Side-chain swaps in a minibinder for human C11orf68

The target is human UPF0696 protein C11orf68.

Target sequence: EDGFTAEHLAAEAMAADMDPWLVFDARTTPATELDAWLAKYPPSQVTRYGDPGSPNSEPVGWIAVYGQGYSPNSGDVQGLQAAWEALQTSGRPITPGTLRQLAITHHVLSGKWLMHLAPGFKLDHAWAGIARAVVEGQLQVAKVSPRAKEGGRQVICVYTDDFTDRLGVLEADSAIRAAGIKCLLTYKPDVYTYLGIYRANRWHLCPTLYESRFQLGGSARGSRVLDRANNVELT

Starting binder sequence: DPEEKEEMIESLIEMIRRALERARRKAEEGRVDEARWLLLKADIIAYIYEENTGDPELVREVIRESVEIMREIAEKTGDPKAEEALKIAEEALKLIE

Predicted starting complex, target first:
């Protein structure tokens, strides 16, 4: 939770972005090949740096699946970062509404549901379910971190294209639950990531907009979703 | 934990070194935009290092490498994107002496 730990985690994420990714792209690869690809590259066995005995011999930053309907992000990240710098020196207050407006203005609207799981069968099973949901069209894009350290938790990120579209975000939660995922999910807009705003930040902003907790009988097939900004249950 | 913090600091150095090596390879392949993006990430990591150690040397090294890499590409190719990136890197170098 201290500032250096958060900064170090951000640096690791940037380093992973810079390394090669293992990608199944449904736009160019038949869906019938997915199961073989999942068996070849289970996230609990793909190592961050290509350890002996792993399926990869070179570093892997992320393992990703792109759906048939995936459309590349066209947002103006550089303009967003420039406007953020100008805003910090302007004396104007920085609030969650400020970040929302910056994201809208610069069309950096993507966000992601996050889940953290230990290496092993549960992680690989969860990832396979998410990957199938992406290829089948219920989700658009997902990625999972490779194994970095023995015993360390890994993260699955399930992307949505517009964090201001609450219904779309909730539909993604429902699709994740339909894939059999029962763990805690948290939702973070990408604008916070691009601006380097993490949980311990000087503006006391909360990058987590929503939490989803599994619950039988809910409208999203057993989940309750909390809006963290307003402390209001949505389901 | 001081030993855990020292390990985190060492990992920042390794991340920077790797990013610079990759930026150089992308530049040699003529991929100016990808090289610039890698150098930007290395720069951000180097500032994290400086803020937590008080040592500005890695930030300065990243800026010097940026100038060197972009100058080599601009001279070899004449690519306007590389010439623009070189100008930006040279301005950053002036700020750190």
């Amino acid at each position: 939770e201290d500032g250096f730990t958060a900064e170090h985690l951000a640096a690791e994420a940037m380093a992973a972005d810079m390394d090669p990714w293992l990608v199944f792209d449904a736009r160019t690869t038949p869906a019938t090949e997915l199961d073989a690809w999942l068996a070849k590259y289970p996230p609990s066995q793909v190592t961050r740096y290509g350890d002996p005995g792993s399926p990869n011999s070179e570093p892997v930053g992320w393992i990703a699946v792109y759906g048939q309907g995936y459309s590349p992000n066209s947002g103006d990240v550089q303009g967003l970062q420039a406007a953020w710098e100008a805003l910090q020196t302007s004396g104007r207050p920085i609030t969650p509404g400020t970040l929302r407006q910056l994201a809208i203005t610069h069309h950096v609207l993507s966000g992601k549901w996050l889940m953290h799981l230990a290496p092993g069968f549960k992680l690989d099973h969860a990832w396979a379910g998410i990957a199938r949901a992406v290829v089948e069209g219920q989700l658009q894009v997902a990625k999972v971190s490779p194994r970095a350290k023995e015993g360390g938790r890994q993260v699955i990120c399930v992307y949505t294209d517009d964090f201001t579209d609450r219904l779309g975000v909730l539909e993604a939660d429902s699709a994740i639950r339909a894939a059999g995922i029962k763990c805690l999910l948290t939702y973070k807009p990408d604008v916070y990531t691009y601006l380097g705003i993490y949980r311990a930040n000087r503006w006391h902003l909360c990058p987590t907009l929503y939490e989803s907790r599994f619950q039988l009988g809910g409208s999203a097939r057993g989940s309750r979703v909390l809006d963290r900004a307003n402390n209001v249950e949505l389901t | 934990d001081p030993e855990e913090k020292e390990e985190m600091i060492e990992s920042l150095i390794e991340m920077i070194r790797r990013a610079l090596e990759r930026a150089r390879r992308k530049a040699e392949e003529g991929r100016v935009d990808e090289a610039r993006w890698l150098l930007l990430k290395a720069d951000i990591i180097a500032y994290i290092y400086e803020e937590n150690t008080g040592d500005p040397e890695l930030v300065r090294e990243v800026i010097r490498e940026s100038v060197e890499i972009m100058r080599e590409i601009a001279e070899k190719t004449g690519d306007p994107k590389a010439e623009e990136a070189l100008k930006i890197a040279e301005e950053a170098l002036k700020l750190i002496e």

All structures and binding changes here are computed predictions, and none has been checked by experiment.

1. Problem: Would alanine in place of binder Asp43 be a gain or a loss for binding? Solution: Neither one, by prediction. Asp43, on helix 2, has no steady partner on the target, and the alanine variant cannot be placed reliably. Removing the negative charge seems insufficient to help. The starting design remains the parent sequence, the one on which variants are built.

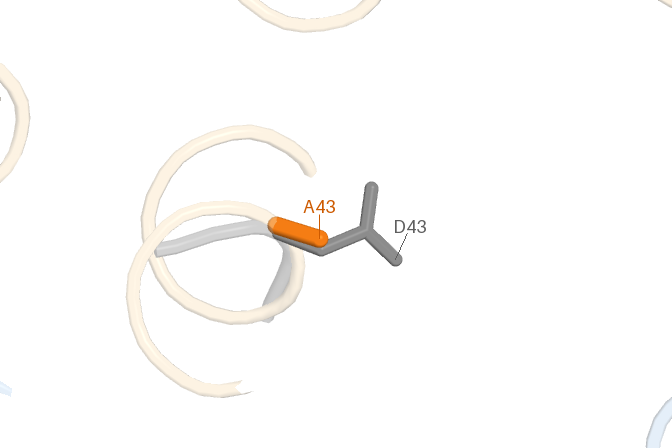
Alanine in place of binder Asp43, with the parent overlaid on the new pose; close-ups show old side chains in gray, new ones in orange and target residues in blue, though none is near enough here. The close-ups each come from a single predicted structure, whose polar contacts are dashed; the text goes by what most predictions agree on, which may be fewer bonds.

2. Problem: With histidine in place of Asp43, does the binder still hold onto the target as well as before? Solution: No, it is predicted to hold on less well. The aspartate has no lasting contact to lose, and the variant's bound position is uncertain, so contacts do not explain the decline. The swap is dropped.

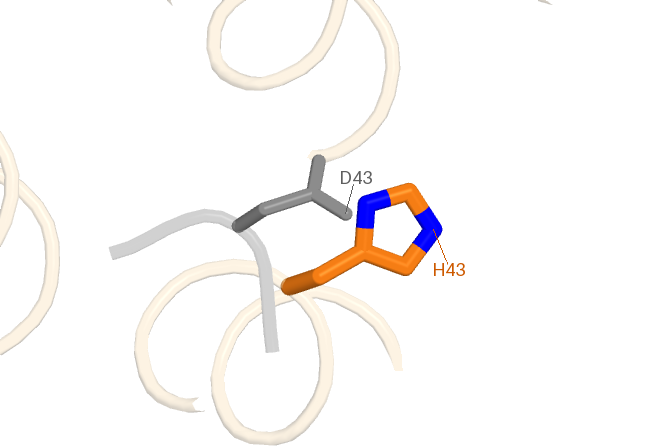
Histidine in place of binder Asp43, with no target residue close enough to draw.

3. Problem: Good or bad for binding: glutamate in place of binder Lys41? Solution: Bad, in the prediction. Lys41, on helix 2, lies against target Asp17 and Met18 and forms a salt bridge with Asp17. No dependable structure emerges for the variant, but an acid here probably turns that attraction into repulsion. Lys41 stays.

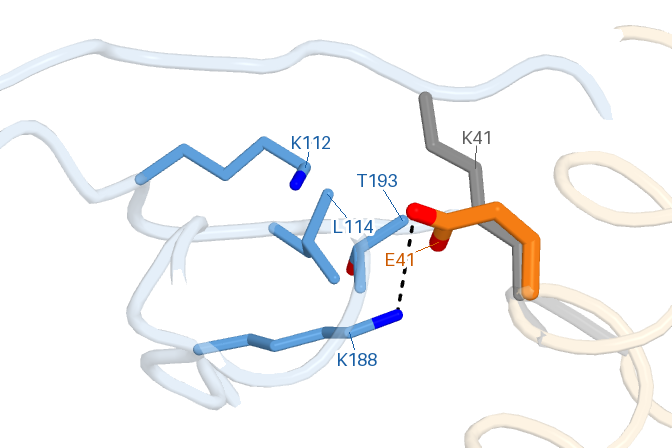
Glutamate in place of binder Lys41, with the parent overlaid on the new pose and target Lys112, Leu114, Lys188 and Thr193 drawn.

4. Problem: Does arginine in place of binder Asp43 sacrifice binding strength? Solution: No, predicted strength improves greatly. Where aspartate had no steady partner, the long, positive arginine rests against target Gln81 and forms a salt bridge with Glu85. Along the same helix, binder Leu40, Ile45 and Tyr47 gain contacts with target Val77, Met14 and Gln81, respectively, suggesting that all of helix 2 sits better. This variant becomes the parent sequence.

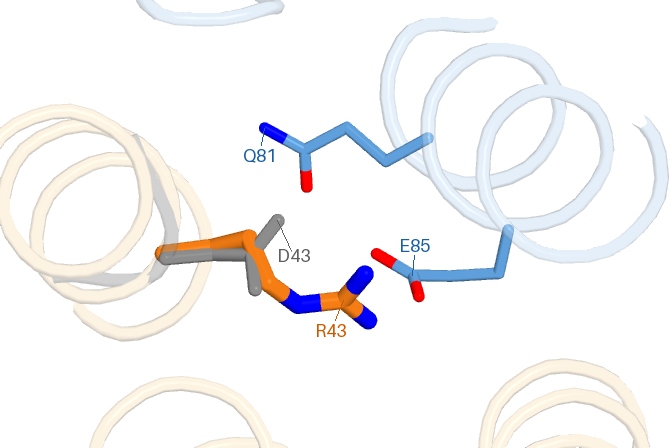
Arginine in place of binder Asp43, with the parent overlaid on the new pose and target Gln81 and Glu85 drawn.

5. Problem: Would valine in place of binder Ala19, with lysine in place of Leu40, disrupt binding? Solution: Yes, modelled binding is severely disrupted. In the parent sequence, Ala19 on helix 1 touches target Met18, and Leu40 on helix 2 meets target Val77 and Tyr194. Burying a charge against that largely nonpolar patch could be costly, but the variant has no trustworthy pose and neither swap is tested alone. Both are discarded.

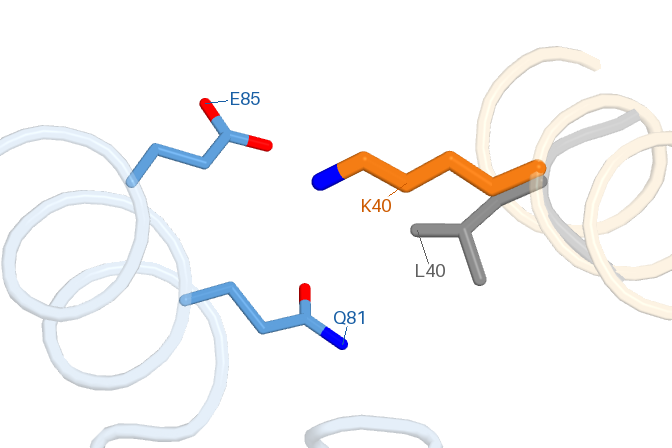
Lysine in place of binder Leu40, with the parent overlaid on the new pose and target Gln81 and Glu85 drawn.

6. Problem: Would methionine in place of binder Tyr47, with glutamine in place of Glu50, be a gain or a loss? Solution: A large predicted loss. On helix 2, Tyr47 lies against target Gln81, Trp84 and Leu195 and hydrogen-bonds to Glu85, whereas methionine keeps only Leu195. Neutral glutamine gives up Glu50's salt bridge to target Arg202. Either loss may matter, and new contacts from binder Trp37 evidently do not compensate. The parent sequence stands.

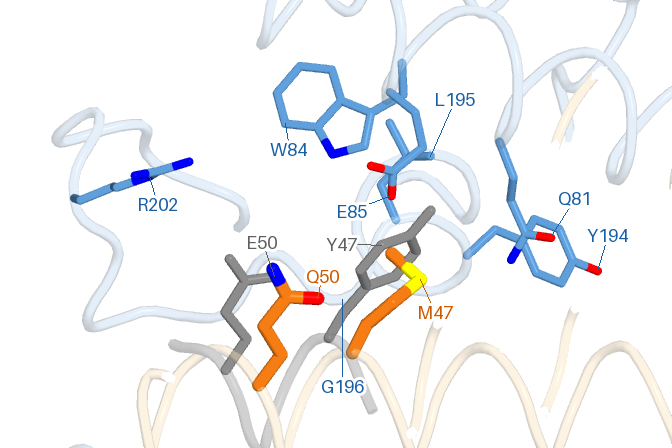
Methionine and glutamine in place of binder Tyr47 and Glu50, with target Gln81, Trp84, Glu85, Leu195 and Arg202.

7. Problem: With leucine in place of Met15 and isoleucine in place of Leu40, does the binder hold on as well as before? Solution: Yes, and it is expected to hold far better. On helix 1, position 15 moves from target Ala11 and Glu12 to Ala15 and Met18, a more nonpolar setting. Ile40 keeps target Val77, trades Tyr194 for Gln78 and adds a backbone hydrogen bond with Gln81. Both swaps preserve hydrophobic character, so better shape matching is a plausible reason, though their shares are unknown. Both enter the parent sequence.

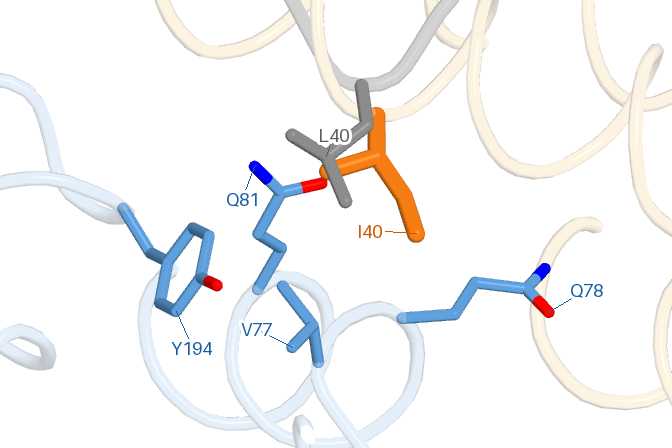
Isoleucine in place of binder Leu40, with target Val77, Gln78, Gln81 and Tyr194.

8. Problem: Good or bad for binding: tyrosine in place of binder Leu12, aspartate in place of Tyr47, arginine in place of Ile48 and histidine in place of Asn52? Solution: Very bad, as computed. Tyr12 on helix 1 and His52 on helix 2 hydrogen-bond to target Glu7, and Arg48 forms a salt bridge with it. However, the short Asp47 keeps none of the tyrosine's contacts, and binder Glu50 loses its bridge to target Arg202. Those losses may outweigh the added polar bonds. No swap is kept.

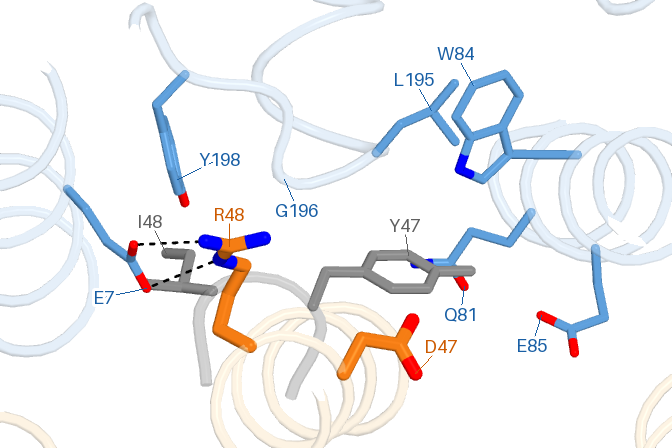
Arginine and aspartate in place of binder Ile48 and Tyr47, with target Glu7, Gln81, Trp84, Glu85, Leu195 and Tyr198.

9. Problem: Does serine in place of binder Ile40, with glutamate in place of Ile48, sacrifice binding strength? Solution: Yes, much predicted strength is sacrificed. The small, polar Ser40 retains the backbone hydrogen bond with target Gln81 but no longer covers Val77 and Gln78. Position 48 leaves target Tyr198 and sets an acid beside Glu7. Lost hydrophobic contact and like-charge repulsion could both contribute. The isoleucines stay.

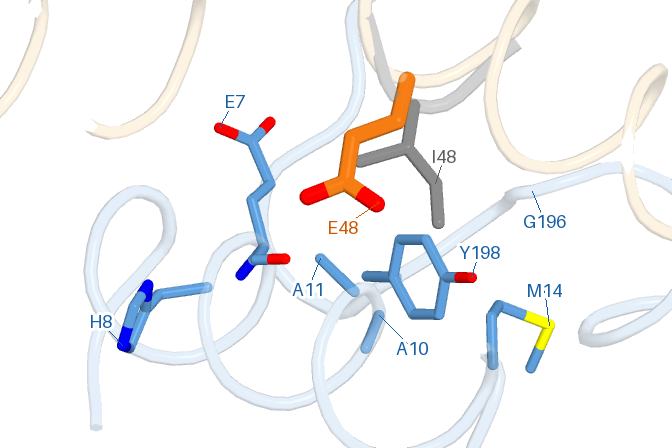
Glutamate in place of binder Ile48, with target residues including Glu7, Met14, Gly196 and Tyr198.

10. Problem: Would phenylalanine in place of binder Met8, histidine in place of Tyr47, arginine in place of Ala85 and valine in place of Leu95 disrupt binding? Solution: Yes, predicted binding suffers. Phe8 on helix 1 adds target Phe4, Glu7 and Ala11 to its His8 contact. His47 still hydrogen-bonds to target Glu85 but loses Gln81, Trp84 and Leu195. On helix 4, binder Arg85 only grazes target Gln78, where alanine made a backbone hydrogen bond, and Val95 exchanges target Glu85 for Thr89. Losing the tyrosine's packing is one plausible cause among several. The parent sequence is unchanged.

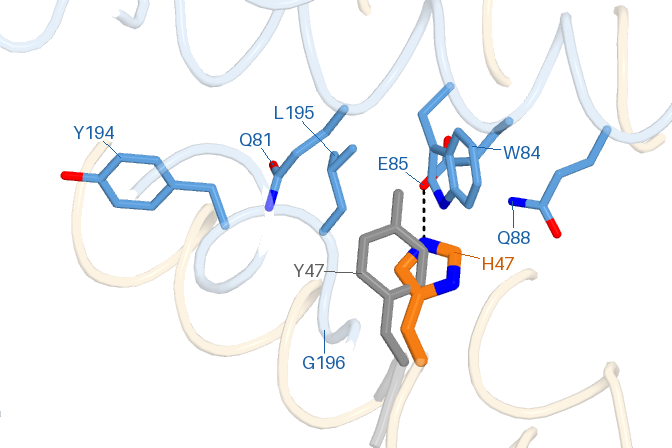
Histidine in place of binder Tyr47, with target residues including Gln81, Trp84, Glu85 and Leu195.

11. Problem: Would leucine in place of binder Met8, lysine in place of both Ser11 and Arg36, and tyrosine in place of Leu95 be a gain or a loss? Solution: A slight predicted gain. On helix 1, Leu8 reaches target Glu7 as well as His8. Lys11 touches target Ala11, which serine did not, while binder Leu12 lets go of it. Lys36 on helix 2 still meets target Gln78, and Tyr95 still meets target Glu85 and Ala86. The adjusted packing of helix 1 may help, but no single swap can be credited. All four join the parent sequence.

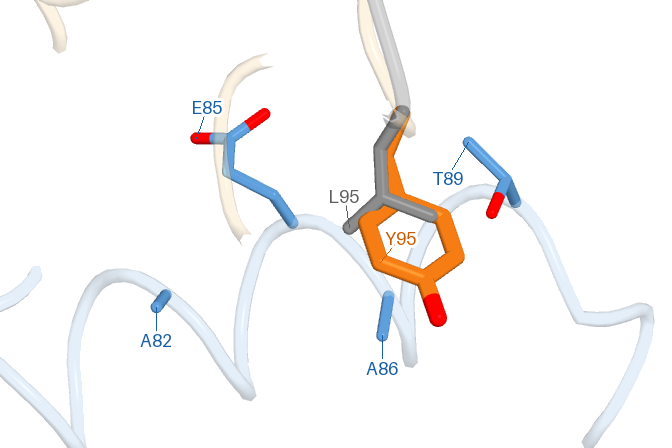
Tyrosine in place of binder Leu95, with target Ala82, Glu85, Ala86 and Thr89.

12. Problem: With asparagine in place of Arg43, does the binder hold on as well as before? Solution: Yes, about as well, by prediction. Asparagine gives up the salt bridge to target Glu85 but stays against Gln81 and hydrogen-bonds to it, while binder Tyr47 loses its bond to that residue's backbone. The salt bridge thus seems dispensable here when position 43 engages Gln81 this way. With no clear gain, Arg43 stays.

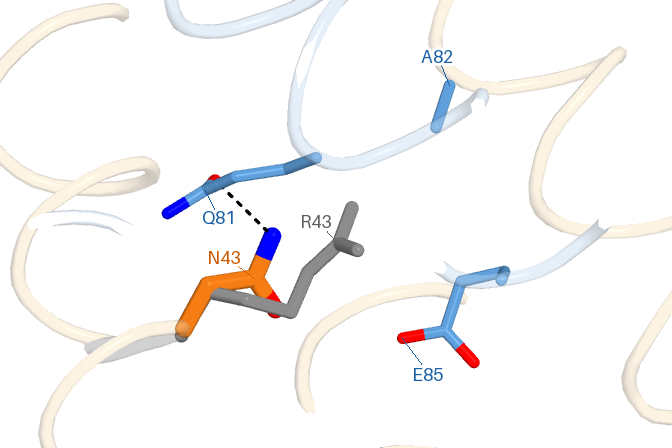
Asparagine in place of binder Arg43, with target Gln81, Ala82 and Glu85.

13. Problem: Good or bad for binding: isoleucine in place of binder Ala19, arginine in place of Ile63 and threonine in place of Ala89? Solution: Bad, as modelled. Position 19 still touches target Met18, and position 89 on helix 4 still only brushes target Gln78. On helix 3, Arg63 replaces packing against target Glu85 with a salt bridge. Elsewhere, binder Glu50 loses its bridge to target Arg202, and binder Lys41 stops packing against target Asp17. These indirect losses may outweigh the new charge pair. The swaps are dropped.

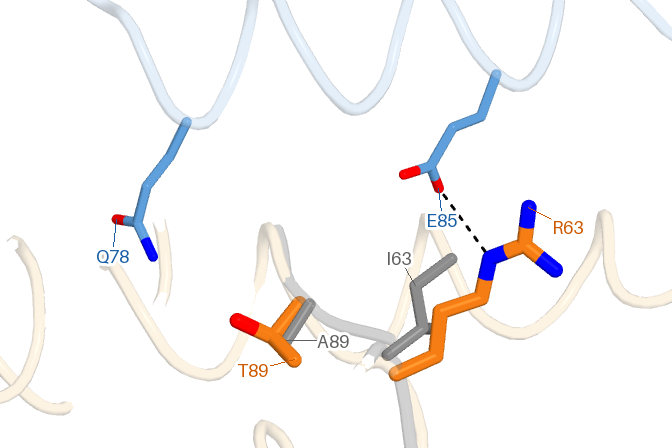
Arginine and threonine in place of binder Ile63 and Ala89, with target Gln78 and Glu85.

14. Problem: Does serine in place of binder Leu8, with leucine in place of Tyr47 and asparagine in place of Tyr95, sacrifice binding strength? Solution: Yes, computed strength falls. Ser8 keeps target Glu7 and His8. Leu47 retains target Trp84 and Leu195 but, lacking a hydroxyl, loses the hydrogen bonds to Gln81 and Glu85. Asn95 keeps target Ala86 and loses Glu85. A looser grip around Glu85 is a reasonable explanation, though the swaps cannot be separated. None is kept.

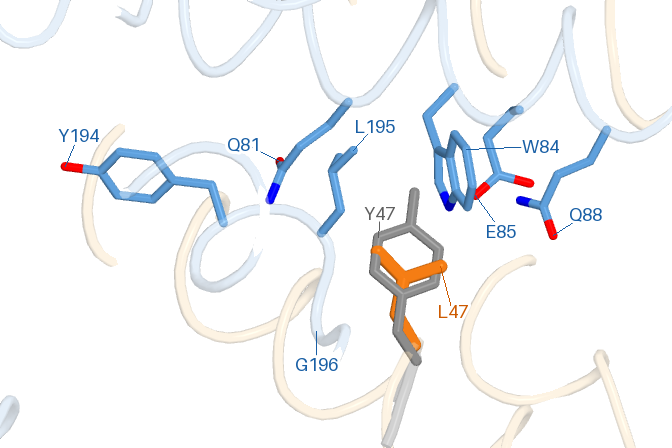
Leucine in place of binder Tyr47, with target residues including Gln81, Trp84, Glu85 and Leu195.

The best design is variant 11, predicted to bind far better than the start. It carries the swaps to Leu8, Lys11, Leu15, Lys36, Ile40, Arg43 and Tyr95.

Final binder sequence: DPEEKEELIEKLIELIRRALERARRKAEEGRVDEAKWLLIKARIIAYIYEENTGDPELVREVIRESVEIMREIAEKTGDPKAEEALKIAEEALKYIE

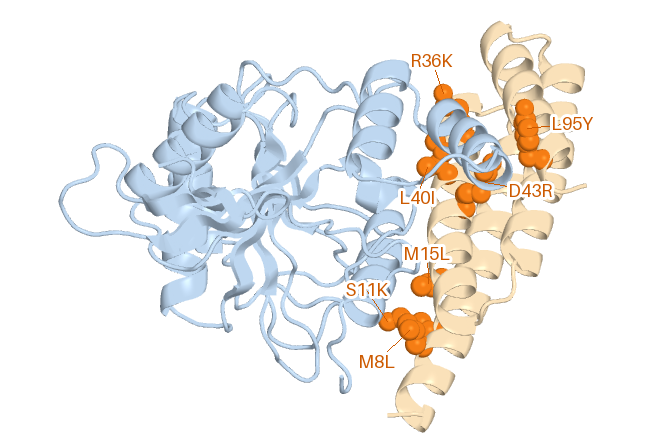
The final complex, with the target pale blue, the binder pale orange and side chains that differ from the start as orange spheres.

The predictions favor an interface centered on binder helix 2, with branched hydrophobic side chains: Ile40 against target Val77 and Gln78, Ile44 and Ile45 against target Met14, and Ile48 against target Tyr198. At position 43 they favor a residue that engages target Gln81, whether arginine or asparagine. Tyrosine appears to suit position 47 by combining packing against target Trp84 and Leu195 with hydrogen bonding. Every variant that replaces it fares worse, although each has other swaps too.

Around this center, the favored design pairs binder Lys41 with target Asp17 and binder Glu50 with target Arg202, supported by binder Leu8 and Leu15 on helix 1 and Tyr95 on helix 4. The predictions argue against an acid at position 41 and, less certainly because the swaps come in groups, against polar residues at 40, charges at 48, and new salt bridges that come at the expense of existing contacts.